# A minibinder for a bacterial ABC transporter ATP-binding protein

The target was a bacterial ABC transporter ATP-binding protein.

Target sequence: MVEVRDVRYRYPGGDGFELHVPSLTIEAGRRVACVGASGCGKTTLVNVISGVLVPERGQVKLCGLNLGSMSDAERRSLRLRSVGMVFQEFELLDYLSAMENILLPFHIGSQRAGSAQRARARELAGTLGVAGLLARRPRKLSQGERQRVSVCRALVTGPSIVIADEPTGSLDPQNAAGVIDLLIEATSRAGAALFVVTHDHAMLDRFEQVVRMDAGRRTET

Starting binder: MEELFEKFIDIIRNYDKISDEEYEEKLKKIFKKLKKYRKKNKDSSDDKDKKYLKIIEWYYDIR

Co-folded model of the target and the binder:
């Protein structure tokens, strides 16, 4: 599903930080956690494996396709259809209804959200317990309801992998466990792999694979 | 920035009233303006703007 070999990435004009990933494999359907301290490059890794950033060295394959040989438009197209994203704090656009938020990946991808896409969104919302809330704006949703709408958005395109960037970073332990369970249940039901990026070590036993970012990391100047 | 987001919202709510080509062209124009806004305001303290741009940037690379 995701294959990384000897990737090195440095931000243009940066002050010495370099991401170095000797090897990472995320197999189809697997639940994988990536742990590391703040500033160790977890978000940079997310952007590299999804094709938002192109590494200076090494190879990244996403769904069997080499990202380094693709144009920006090709990487964007692959990302939109193959990768679902859950942002930290489950961010939704406040001006859009829950349904509009769920359909956002289609709209940004210049694809019309026709009857088939709306039906898919309603099915996901039903599975995740938010079918009655689709007309509401995010500020009218509870935290748990926003979480579920964000997961619906991540799954609406039928992705092969869902990436969650610090999904528990602002939550107490009880709510954090609920979020991890939600992600695992929803992605397992959808047949998608799950890649959770976190600095929190508390729930690593729920993942089939744990990747630690402190190995091979270079110190920033 | 609020004006740019309002235009973006209007486009996505009215996509069925215009051609696919016109829809894509309007989105490109909005994303180009968002890219300029981000460059001019990368030190902005408005967390809401930063969060919304982060979401759009993920899908449509406006860096």

Every structure and binding effect here was computed, and none was measured.

## Around the target's Ile108 and Phe87

We began with Y23T and Y60E, which left predicted binding about the same. The binder's Tyr23 had hydrogen-bonded to the target's His107, while threonine bonded to Arg112 instead. Glu60 largely gave up tyrosine's packing on the target's Arg76 and Ile108. The starting design remained our reference, the best so far.

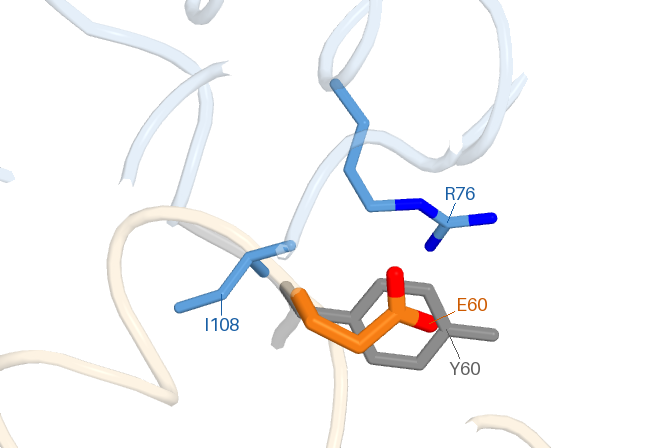
Y60E near the target's Arg76 and Ile108, with the old side chain gray, the new one orange and target residues blue. Each close-up shows one of several predicted models, with close polar atoms joined by dashes; the text counts only contacts that most of the models share.

Trial 2 combined K17R, I55V and Y60F, and the predicted effect was neutral. Binder position 17 made no lasting contact either way. Val55 kept isoleucine's partners, the target's Phe87, Glu91 and Leu93, while Phe60 kept Ile108 but lost Arg76. The reference stood.

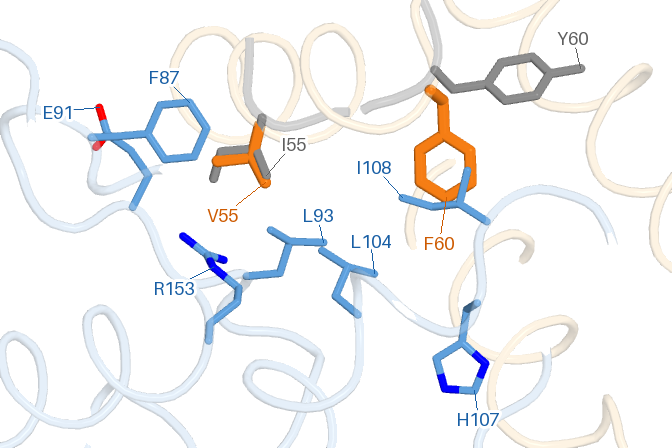
I55V and Y60F with target residues including Phe87, Leu93 and Ile108.

With K54E and I55V, predicted binding again hardly moved, and neither edit was kept. The binder's Lys54 had only grazed the target, which may explain why reversing its charge was tolerated. Val55 again preserved the packing.

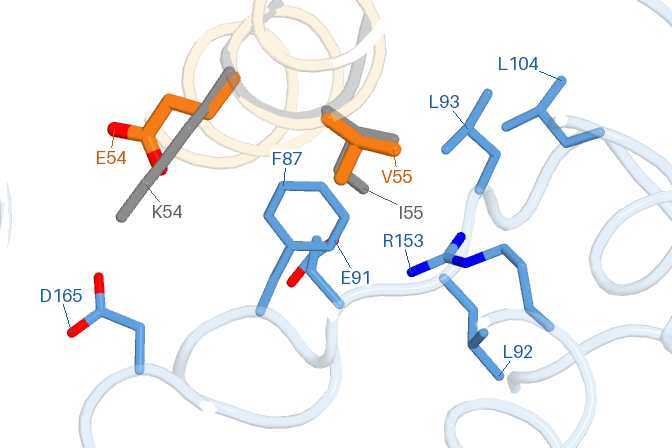
I55V and K54E near the target's Phe87, Glu91, Leu93 and Asp165.

## The target's loop from Glu91 to Leu96

Trial 4, E2K with Y52H, was predicted to bind more tightly and became the reference. Binder position 2 only brushed the target's Tyr95, before and after. Tyr52 had hydrogen-bonded to the side chain and backbone of the target's Asp94; histidine bonded to the backbones of both Leu92 and Asp94. The smaller ring may suit this loop, though the edits were not separated.

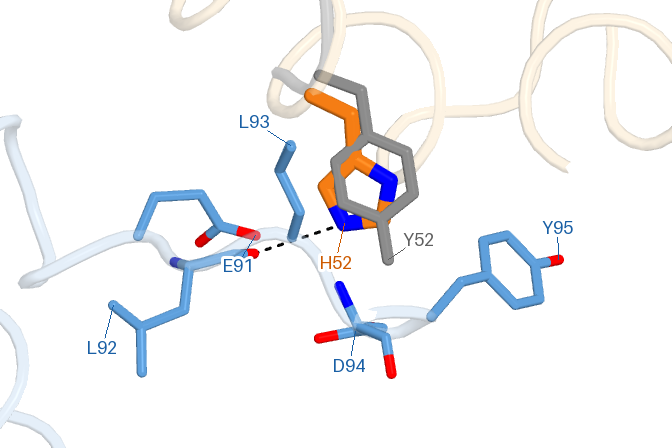
Y52H beside the target's Leu92, Leu93, Asp94 and Tyr95.

Next came I9V, F31L and K32V, whose predicted effect was positive, so all were carried forward. The binder's Val9 still packed on the target's Tyr95 and Leu96, and position 32 stayed off the interface. Leu31 lost phenylalanine's contact with the target's Ile108, but the binder's Leu27 and Ile56 now reached it. Repacking may explain the gain.

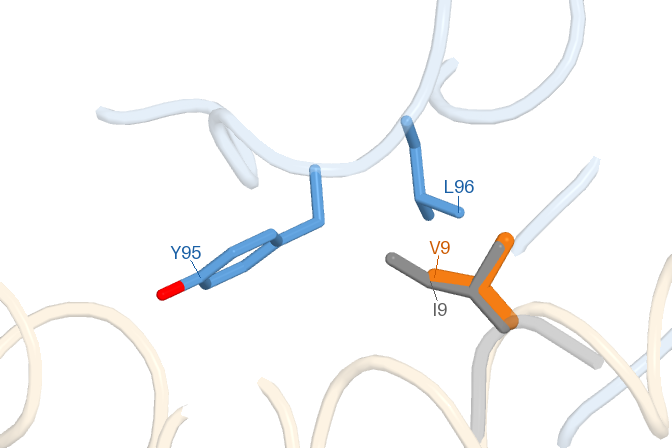
I9V against the target's Tyr95 and Leu96.

## The target's Leu93 and Arg112

Trial 6 introduced F5Y, D20E and I56M and was predicted to bind more weakly. The binder's Tyr5 kept phenylalanine's packing on the target's Tyr95, but Glu20 lost aspartate's salt bridge to Arg112. Where Ile56 had packed on the target's Leu93 and Ile108, methionine only skimmed Leu93. We kept the reference.

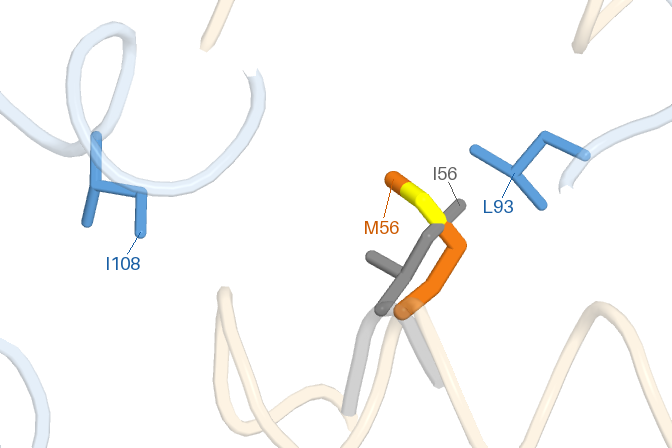
I56M near the target's Leu93 and Ile108.

Trial 7 made D20K and I56L, and this design was predicted to bind more tightly, becoming the reference. The binder's Lys20 also gave up the Arg112 salt bridge, so that bridge looked dispensable. Leu56 only lightly touched the target's Leu93, Leu104 and Ile108. The contacts did not explain the improvement.

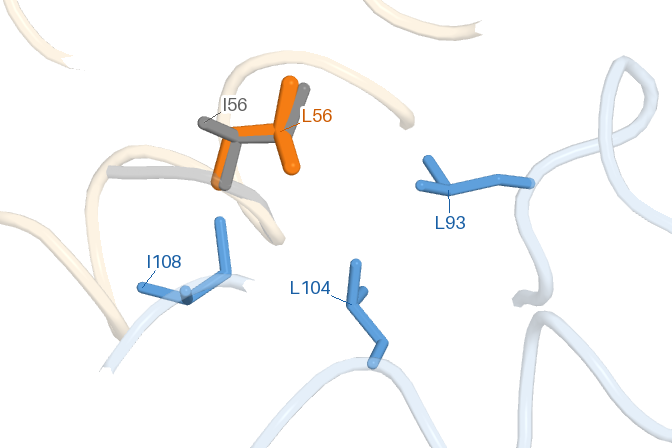
I56L among the target's Leu93, Leu104 and Ile108.

For H52R with I55M, the predicted effect was negative, and both were dropped. The binder's Arg52 gained a salt bridge to the target's Asp94 but lost histidine's backbone hydrogen bonds, while Met55 lost isoleucine's contact with Leu92. An exposed charge pair may have been a poor substitute for a close fit to the loop.

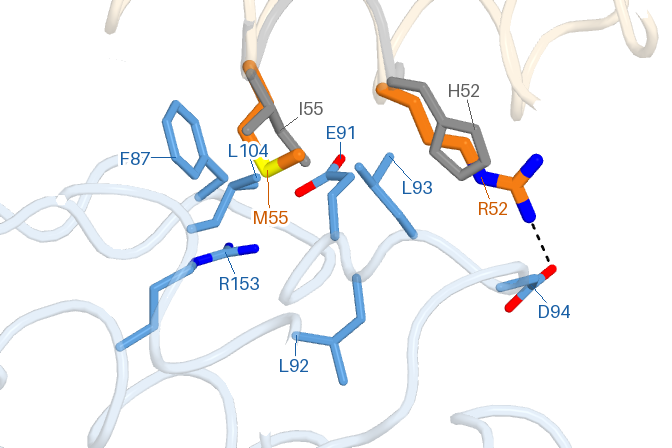
I55M and H52R near the target's Phe87, Leu92, Leu93 and Asp94.

## The target's His107 and Ile108

Trial 9, L27Q with Y60L, was predicted to bind far more weakly and was set aside. The binder's Leu27 had packed on the target's Ile108; polar glutamine hydrogen-bonded to the His107 backbone instead. Leu60 kept Ile108 but lost Arg76. Phe60 had done likewise without evident harm, so suspicion fell on Gln27, without proof.

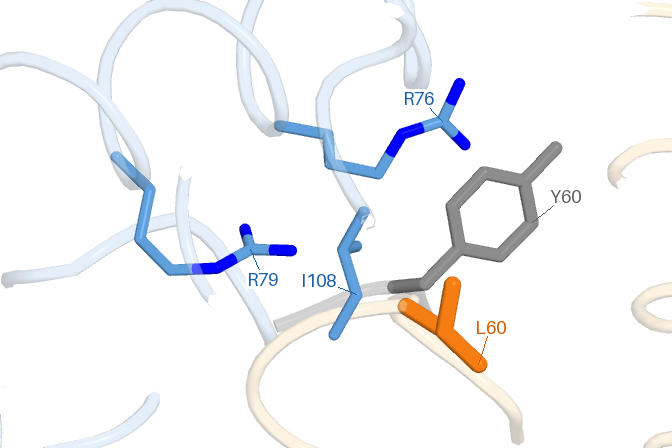
Y60L near the target's Arg76, Arg79 and Ile108.

Then came I12V, E24Q and L56D, with a strongly negative predicted effect. Previously, the binder's Ile12 had packed on the target's His107, and Glu24 on Ser110. No reliable bound arrangement emerged, so new contacts could not be read. Plausibly, Asp56 put a charge where leucine had faced a hydrophobic patch. The reference was unchanged.

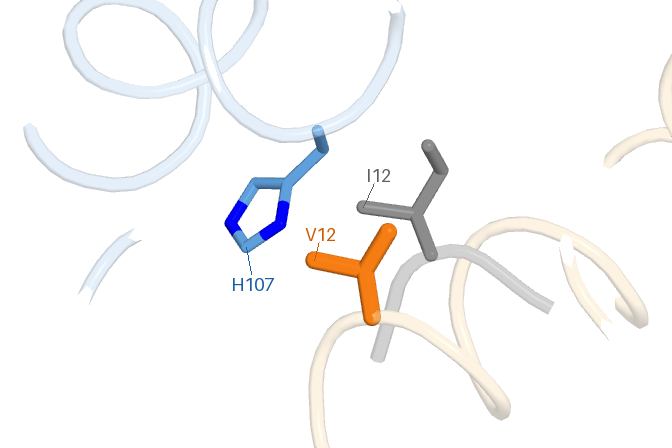
I12V with the target's His107.

## The target's hydrophobic patches

Trial 11 combined I12V, E24D and W58F and was predicted to bind more weakly, so it too was discarded. The binder's Val12 still packed on the target's His107, whereas Asp24 lost Ser110. Trp58 had rested against the target's Ser50, Val52, Arg79, Val83, Met85 and Phe87. Phenylalanine, smaller and lacking the ring NH, lost Val83 and the hydrogen bond to Ser50, a likely cost.

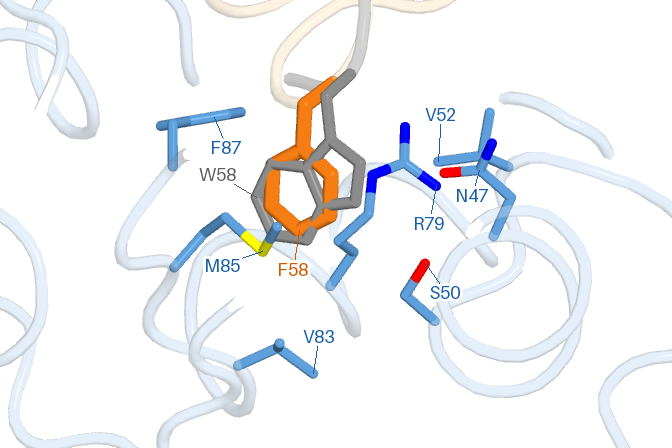
W58F among target residues including Ser50, Val83, Met85 and Phe87.

F8K with D49T was predicted to bind much more weakly, and the reference stayed. The binder's Phe8 had packed on the target's Leu104 and Ile108, but lysine made no stable contact. Thr49 lost only aspartate's faint touch on the target's Tyr95, and the binder's His52 lost its backbone hydrogen bonds. Replacing hydrophobic packing with a charge seemed the likelier cause.

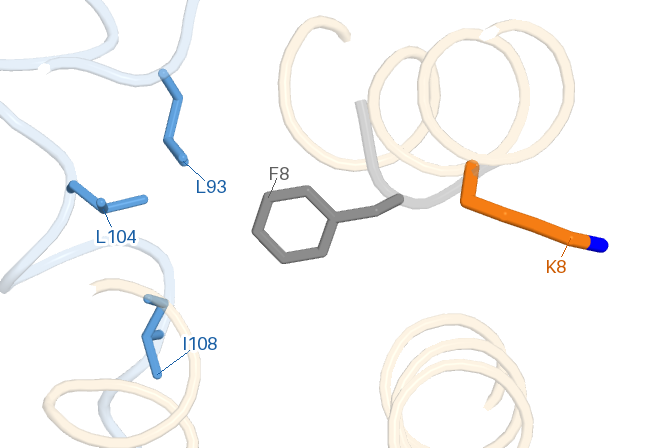
F8K near the target's Leu93, Leu104 and Ile108.

## The target's acidic loop residues

Trial 13 made K2E, K51R and H52R; the predicted effect was negative, and none was retained. The binder's Glu2 added a hydrogen bond to the target's Tyr95, and Arg51 moved lysine's salt bridge from Glu89 to Glu91. Arg52 again traded backbone hydrogen bonds for a bridge to Asp94. That repetition strengthened the case for histidine, though arginine was never tried alone.

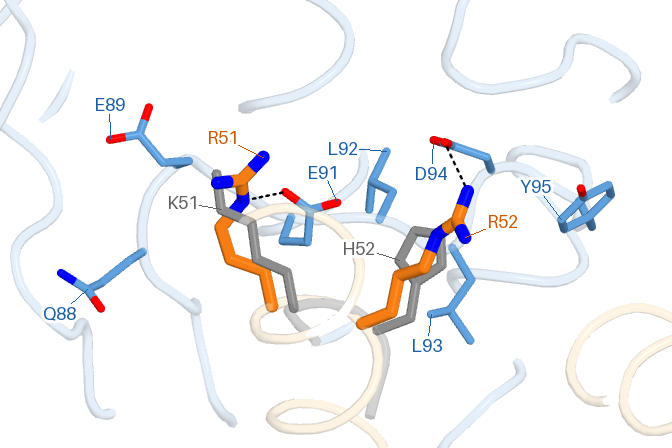
H52R and K51R near the target's Glu89, Glu91, Leu92 and Asp94.

## The edges of the site

Y60E with R63Y gave a design predicted to bind far more weakly, which was not kept. The binder's Glu60 exchanged tyrosine's packing for a salt bridge to the target's Arg76. Arg63 had lain against the target's Asp72, while Tyr63 made no persistent contact. Since Y60E had been tolerated in trial 1, losing arginine beside an acidic residue was the stronger suspect, although the surrounding sequence had changed.

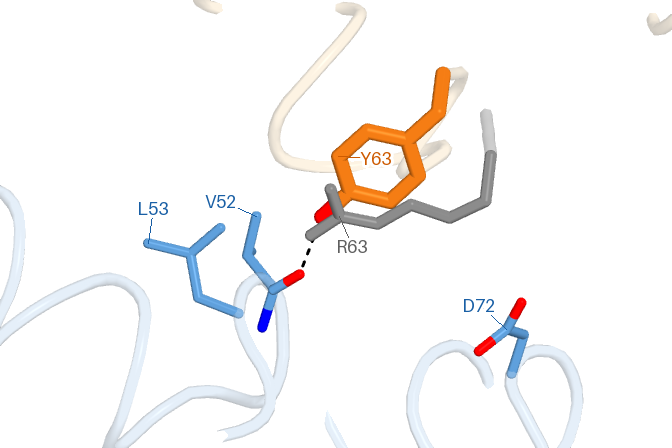
R63Y near the target's Val52, Leu53 and Asp72.

Trial 15 brought Y15A, D49H and D61P, was predicted to bind more tightly, and became the reference. The binder's Ala15 kept the target's Arg112 but lost tyrosine's contacts with His107 and Ala113. His49 packed on and hydrogen-bonded to the target's Tyr95, which aspartate had scarcely reached. Pro61 packed on the target's Arg79, replacing aspartate's contacts with Val52 and Arg76. The closer hold on Tyr95, or a stiffer tail, may have helped.

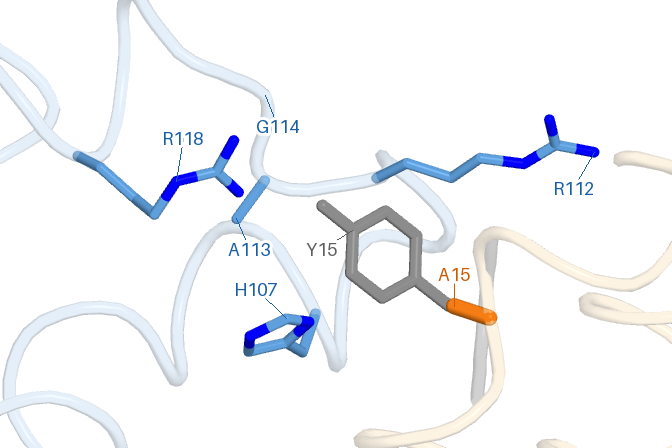
Y15A near the target's His107, Arg112 and Ala113.

## What this target wants

That last reference was the best overall, predicted with a confident interface to bind far more tightly than the start. It carried E2K, I9V, Y15A, D20K, F31L, K32V, D49H, Y52H, I56L and D61P.

Final binder: MKELFEKFVDIIRNADKISKEEYEEKLKKILVKLKKYRKKNKDSSDDKHKKHLKILEWYYPIR

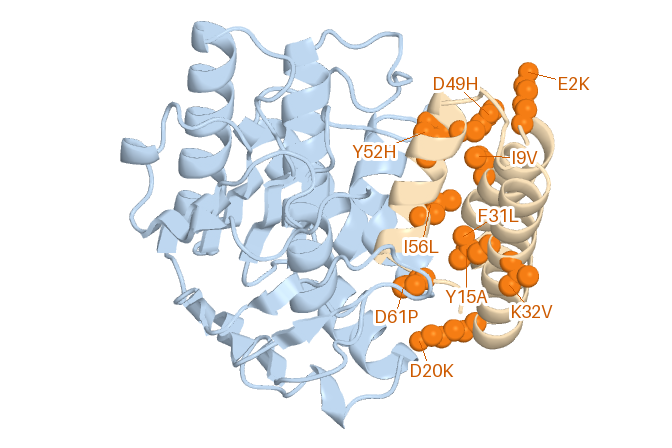
The final complex, with the target pale blue, the binder pale orange and side chains that differ from the start as orange spheres.

The predictions favored a hydrophobic center, with the binder's Phe8, Leu27, Leu56 and Tyr59 covering the target's Leu104 and Ile108. They favored the binder's large Trp58 between the target's Ser50 and Phe87, and a branched side chain, isoleucine or valine, at binder position 55.

Along the target's loop, they favored histidine at binder position 52 for backbone hydrogen bonds, and possibly at 49 against Tyr95. At the rim, the final model paired the binder's Arg13, Lys51 and Arg63 with the target's Glu100, Glu89 and Asp72. Neither the binder's Tyr15 nor its Asp20 appeared necessary.

Because edits always came in groups, each preference remains an inference. The predictions argued against charged or polar side chains at binder positions 8, 27 and 56, against shrinking Trp58 or replacing Arg63, and against trading His52's backbone hydrogen bonds for a salt bridge.